# Nanobody variants against a DUF2624 protein

The target is a DUF2624 domain-containing protein from Bacillales.

Target sequence: MNPFVQQFINQKLKTITVDELLKHAKNYNINLSQAEAAKIITILKAEKNISIDNDEQHRNIIKKIGKEVNVNLAKKANELLRQFKK

Starting nanobody, numbered sequentially along its chain: DVQLVESGGGLVQPGGSLRLSCAASGFTFRTYKLGWFRQAPGKEREFIGAILPIGNRTYYEVSEKGRFTISRDNSKNTLYLQMNSLRPEDTAVYYCAATLSLKNLKSYDYWGQGTLVTVSS

Here is the predicted structure of the unmutated complex.
């Protein structure tokens, strides 16, 4: 994993707004309500550093999305994450 | 069908400038990481740089030293490479590439056919 890409992603996640997350999700054909986006942001911001190579961290984030938001969204998020990690 | 088509190559004098375009179709352009590569005759394909889908953040190989600028226009589904202060060693076929992967800056799934750039007096 390129450390420059890693740092950029974490910096963007620190400042991401509900509106930004809604826009990005729509670009990937994932529709979120404002409430769902707010919950996802809370889950992501609970992580100090998100690493694209940390599979355990990813599993925990997906599990939280499924439990705290909904299972279908967790499934979609997991599929998208798989594509990013190829 | 995914298509990437480079254009804008040609003959240019040393010290000159050239802007390459890469027209994309068949995928959601704004969600893809895009890259530029080049290959001189008899040499391995060389990574020039990449532009990320989020924030349009760019990364360049150190050897380019600010002579090249990568940009994208999501409204036109077009990737650009602005090349300045061209040198004879920049002579190569230039390729654009695209992928959803963020893990490796140099790894790409889809490739264009290339456009020839010749830098010579």
């Amino acid at each position: 994993m390129n450390p420059f890409v890693q740092q950029f992603i974490n910096q963007k996640l620190k400042t991401i707004t509900v509106d930004e997350l809604l826009k990005h999700a729509k670009n990937y054909n994932i529709n979120l309500s404002q409430a769902e986006a707010a919950k996802i942001i809370t889950i992501l911001k609970a992580e100090k550093n998100i690493s694209i190579d940390n599979d355990e961290q990813h599993r925990n984030i997906i599990k939280k999305i499924g439990k705290e938001v909904n299972v279908n969204l967790a499934k979609k998020a997991n599929e998208l994450l798989r594509q990013f990690k190829k | 069908d995914v298509q990437l088509v480079e254009s804008g190559g040609g003959l240019v004098q040393p010290g000159g400038s050239l802007r390459l375009s890469c027209a994309a179709s068949g995928f959601t352009f704004r969600t893809y990481k895009l890259g530029w590569f080049r290959q001189a005759p008899g040499k391995e394909r060389e990574f020039i740089g990449a532009i990320l889908p989020i924030g349009n953040r760019t990364y360049y190989e150190v050897s380019e030293k600010g002579r090249f600028t990568i940009s994208r226009d999501n409204s036109k589904n077009t990737l650009y490479l602005q090349m300045n202060s061209l040198r004879p060693e920049d002579t190569a076929v230039y390729y654009c590439a695209a992928t959803l992967s963020l893990k490796n800056l140099k790894s790409y799934d889809y490739w264009g056919q290339g456009t020839l750039v010749t830098v010579s007096s």

All structures and binding effects here are computational predictions, and none has been measured.

## 1. What does changing the binder's lysine 103 to phenylalanine do?

It is predicted to weaken binding. In the starting design, Lys103 of CDR3 rests against target Lys85 and forms a backbone hydrogen bond with target Phe84. The variant cannot be placed reliably on the target, so contacts offer no explanation. The starting design remains the incumbent, the best design so far.

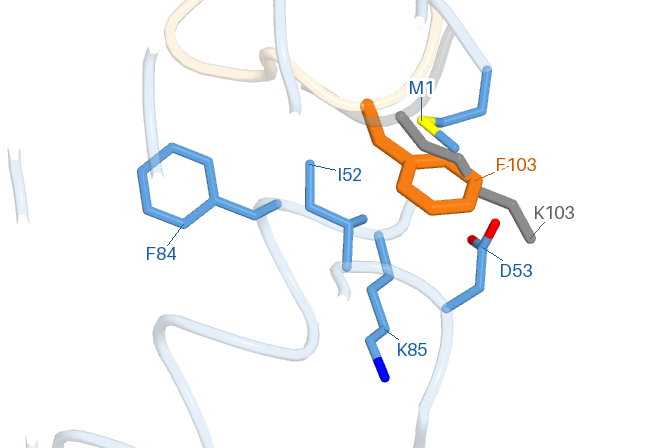
Lysine 103 (gray) to phenylalanine (orange), with target residues including Ile52, Asp53, Phe84 and Lys85 in blue. Each close-up shows one of several predicted models, with close polar atoms joined by dashes; the description keeps to bonds found in a majority of the models.

## 2. How does isoleucine 54 to threonine fare?

This variant is a poorer predicted binder. Ile54, in CDR2, lies against target Phe8 and Lys12. Threonine is smaller and more polar, and may cover that surface less well, though the variant's position is too uncertain to tell.

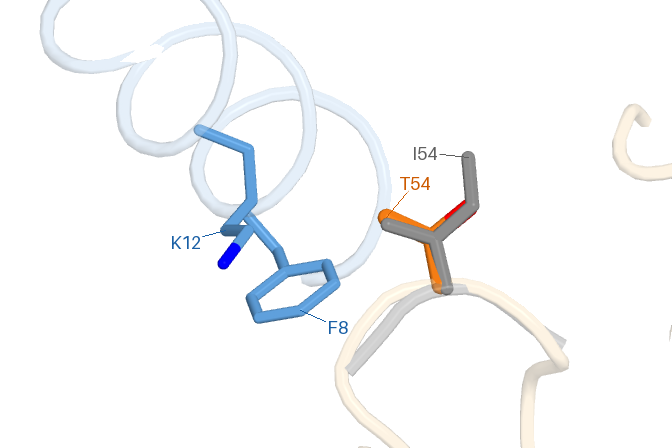
Isoleucine 54 to threonine, overlaid on the incumbent's pose, with target Phe8 and Lys12.

## 3. What comes of serine 101 to arginine?

The result is a predicted gain, and the variant becomes the incumbent. Both side chains at this CDR3 position contact target Lys86. Elsewhere, binder Ile54 picks up target His24, while binder Leu52 loses target Val5. Arginine and lysine side chains are both positive, so a salt bridge between them cannot be the reason. A longer packing surface or a small adjustment of the interface may be responsible.

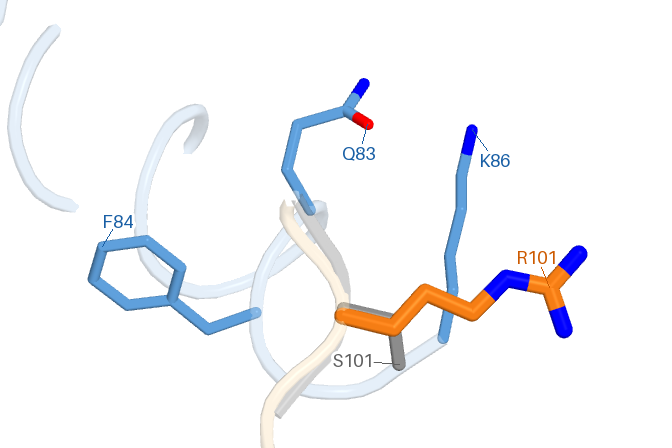
Serine 101 to arginine, with target Gln83, Phe84 and Lys86.

## 4. What is the effect of asparagine 104 to arginine?

Binding is predicted to weaken. Asn104 in CDR3 has no lasting contact with the target, and arginine only grazes target Lys86. Meanwhile, binder Leu52, Ile54 and Tyr59 lose target Phe8, Lys12 and Phe4, respectively. The substitution appears to gain little locally while disturbing the CDR2 side of the interface.

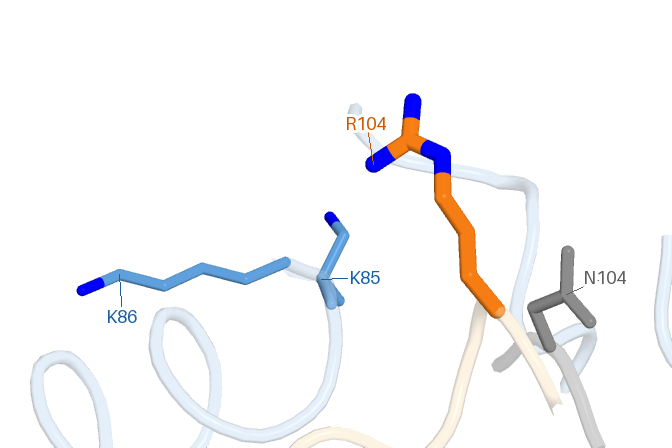
Asparagine 104 to arginine, with target Lys85 and Lys86.

## 5. How does arginine 101 to aspartate compare?

It brings a large predicted loss. Binder Arg101 lies along target Lys86, whereas the aspartate variant has no dependable bound arrangement. An acid might seem a natural partner for lysine, but aspartate may be too short, or too costly to strip of water, to replace arginine here.

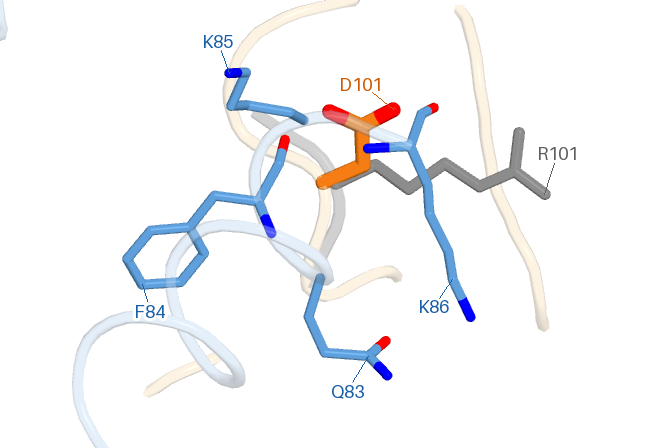
Arginine 101 to aspartate, overlaid on the incumbent's pose, with target Gln83, Phe84, Lys85 and Lys86.

## 6. What happens with arginine 30 to aspartate?

The variant is a much poorer predicted binder. Arg30 in CDR1 leans on target Asn27, and with aspartate no trustworthy complex emerges. The substitution both shortens the side chain and reverses its charge, so either change could be to blame.

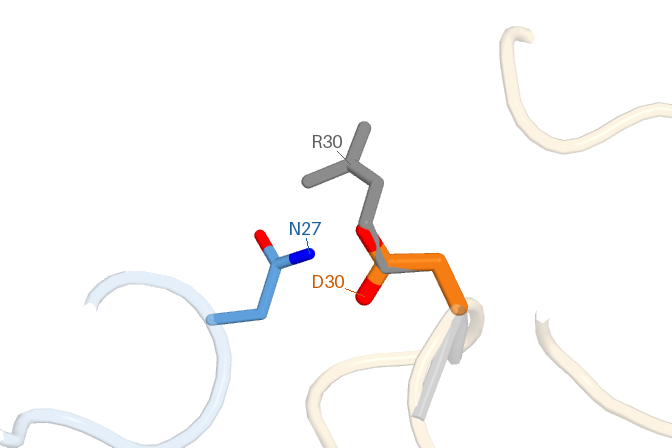
Arginine 30 to aspartate, overlaid on the incumbent's pose, with target Asn27.

## 7. Does arginine 57 to serine help or hurt?

It is predicted to strengthen binding, and Ser57 joins Arg101 in the incumbent. Arg57 in CDR2 presses against target Phe4 and Phe8, which serine only brushes. Binder Leu102 gains target Val5, while binder Ile54 loses target Phe8 and Lys12. A plausible reading is that removing a bulky, charged group lets the nanobody settle more comfortably against this hydrophobic patch.

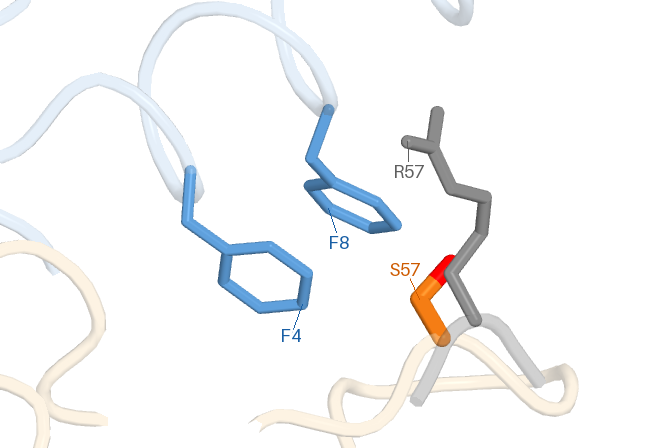
Arginine 57 to serine, with target Phe4 and Phe8.

## 8. What follows from leucine 105 to threonine?

A large predicted loss follows. Leu105 in CDR3 spans target Asn2, Phe4 and Val5, but threonine reaches only Asn2. Binder Leu102 also loses target Val5. The shorter, more polar side chain probably leaves the hydrophobic start of this target helix poorly covered.

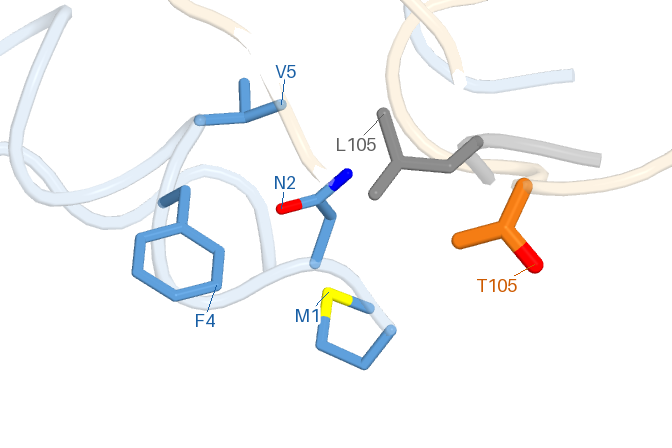
Leucine 105 to threonine, with target Met1, Asn2, Phe4 and Val5.

## 9. How does the design respond to leucine 52 to tyrosine?

It becomes a poorer predicted binder. Leu52 in CDR2 sits against target Phe4 and Phe8, whereas tyrosine meets target Asn2 and Val5, and the nanobody shifts. Binder Ile54 gains target Phe8 and Ile9, and binder Asn104 gains target Lys86. However, binder Tyr59, Leu102 and Lys103 lose target Phe4, Val5 and Ile52, respectively. The larger ring seems unable to fit where leucine does.

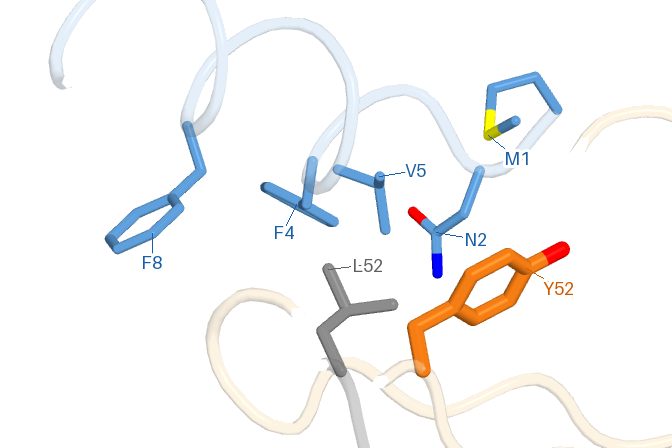
Leucine 52 to tyrosine, with target residues including Asn2, Phe4, Val5 and Phe8.

## 10. What does threonine 31 to leucine change?

It is predicted to weaken binding sharply. Thr31 in CDR1 contacts target Asn27 and Tyr28, and leucine keeps both while adding target His24. Binder Pro53 gains target Phe8, but binder Arg30 loses target Asn27. These contacts do not readily explain so large an effect, although a bigger, nonpolar side chain may suit this fairly polar patch badly and displace its neighbor.

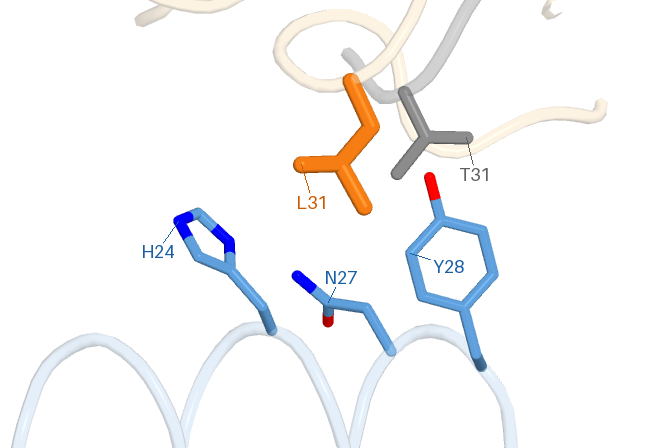
Threonine 31 to leucine, with target His24, Asn27 and Tyr28.

## 11. What does lysine 103 to phenylalanine do in the current incumbent?

It gives a predicted gain and is carried forward. Here binder Lys103 contacts target Ile52 and Lys85 and forms a salt bridge with target Asp53. Phenylalanine gives up the bridge but keeps the other contacts, including the backbone hydrogen bond with target Phe84. It also packs against target Ile9, Leu81 and Phe84, which suggests that the ring fills a hydrophobic pocket.

The same substitution is a predicted loss in variant 1, which lacks Arg101 and Ser57. Its value therefore depends on the rest of the binder, though no variant shows which of those two changes matters.

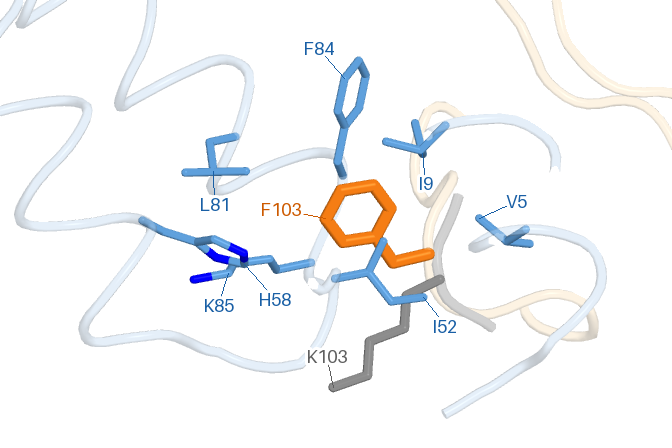
Lysine 103 to phenylalanine, with target residues including Ile9, Ile52, Leu81, Phe84 and Lys85.

## 12. How does phenylalanine 103 to threonine fare?

This is a much poorer predicted binder. Threonine keeps the backbone hydrogen bond with target Phe84 and still touches target Ile52 and Lys85, but the packing against target Ile9, Leu81 and Phe84 disappears. Because the backbone bond survives, the predicted loss points to the value of filling the pocket.

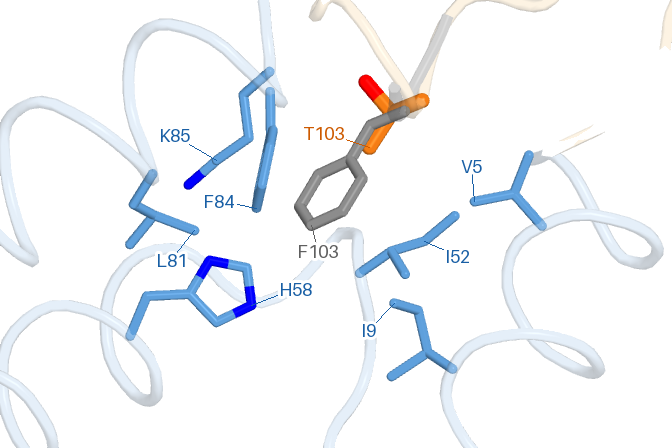
Phenylalanine 103 to threonine, with target residues including Ile9, Ile52, Leu81, Phe84 and Lys85.

## 13. What about arginine 101 to aspartate, with Ser57 and Phe103 in place?

The predicted loss is large, as in variant 5. Binder Arg101 contacts target Lys86, and the aspartate variant again cannot be positioned with confidence. The structural cause stays uncertain, but aspartate is disfavored in both backgrounds.

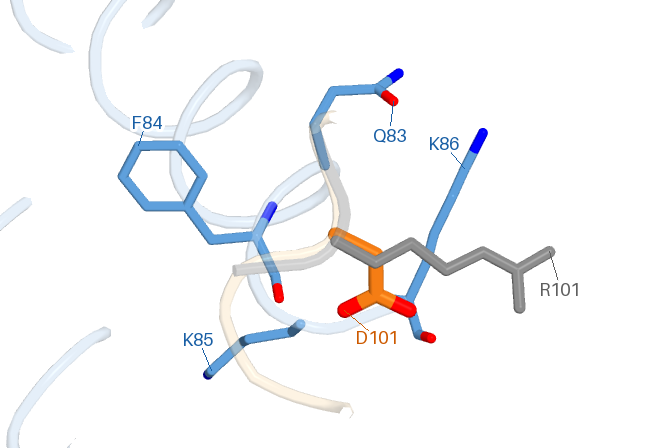
Arginine 101 to aspartate, superimposed on the incumbent's pose, with target Gln83, Phe84, Lys85 and Lys86.

## 14. What results from serine 57 to isoleucine?

The substitution is predicted to weaken binding. Binder Ser57 now rests on target Phe8, and isoleucine reaches target Phe4 as well. Binder Ile54 gains target Phe8, binder Leu105 trades target Asn2 for Met1, and binder Leu100 loses target Gln83. Since both isoleucine and arginine trail serine, bulk may matter more than charge at this position.

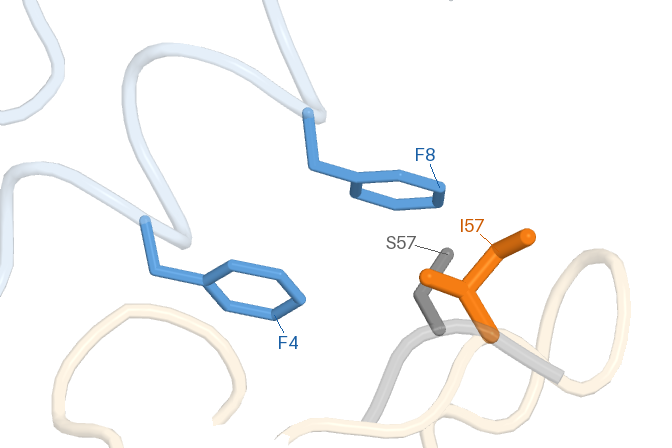
Serine 57 to isoleucine, with target Phe4 and Phe8.

## 15. How does serine 57 to alanine compare?

Predicted binding is essentially unchanged, so the incumbent keeps serine. Either residue touches target Phe8. Binder Ile54 gains target Phe8 and Lys12, while binder Leu100 loses target Gln83. Serine's hydroxyl appears dispensable, consistent with small size being the useful property.

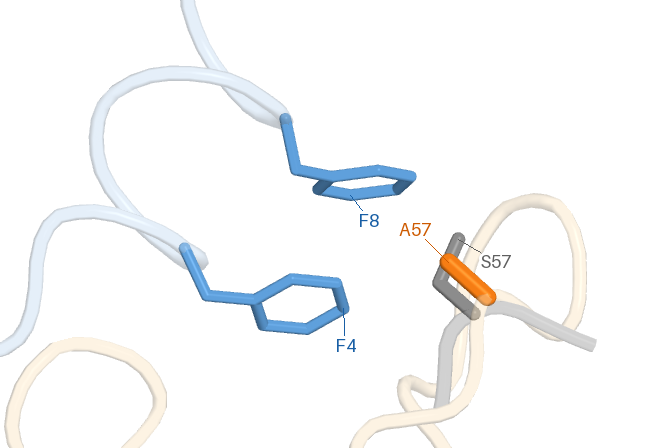
Serine 57 to alanine, with target Phe4 and Phe8.

## 16. What is the effect of threonine 28 to valine?

The prediction stays about level, and the substitution is not kept. Thr28 in CDR1 only skims target Asn27, as does the similarly shaped valine. Exchanging a hydroxyl for a methyl group probably matters little at the edge of the interface.

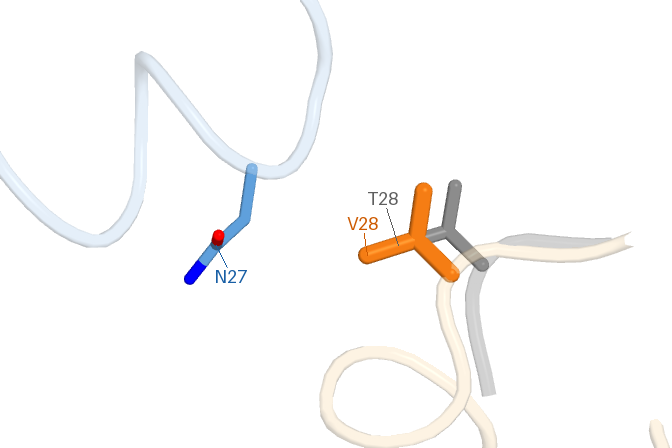
Threonine 28 to valine, with target Asn27.

## Which design is best overall?

Variant 11 is the best, and a much better predicted binder than the start. It combines serine 101 to arginine, arginine 57 to serine and lysine 103 to phenylalanine. Its interface is modelled with moderate confidence.

Final sequence: DVQLVESGGGLVQPGGSLRLSCAASGFTFRTYKLGWFRQAPGKEREFIGAILPIGNSTYYEVSEKGRFTISRDNSKNTLYLQMNSLRPEDTAVYYCAATLRLFNLKSYDYWGQGTLVTVSS

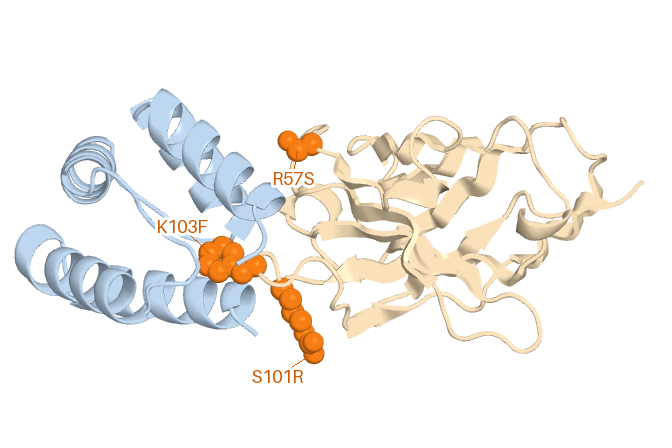
The final complex, with the target in pale blue, the binder in pale orange and the side chains that differ from the start as orange spheres.

## What does this target want from a binder?

The predictions favor hydrophobic anchors in CDR3. With Arg101 and Ser57 present, binder position 103 does best with phenylalanine, nestled among target Ile9, Ile52, Leu81 and Phe84. Position 105 favors leucine, which reaches target Phe4 and Val5. Alongside these anchors, the backbones of binder Leu102 and Phe103 hydrogen-bond to target Phe84, binder Leu100 meets target Gln83, and position 101 favors a long arginine against target Lys86.

In CDR2, binder Leu52 and Tyr59 together cover the target's Phe4 and Phe8 patch. Isoleucine is preferred to threonine at position 54, and a small serine or alanine suits position 57. In CDR1, the predictions favor keeping Arg30 against target Asn27, and the compact Thr31 against target Asn27 and Tyr28.

The same predictions argue against aspartate at binder positions 30 and 101, threonine at 103 and 105, arginine at 104, and extra bulk at 31, 52 and 57. A side chain that touches more of this target does not always improve predicted binding, and added size seems to pay only where the surrounding interface can accommodate it.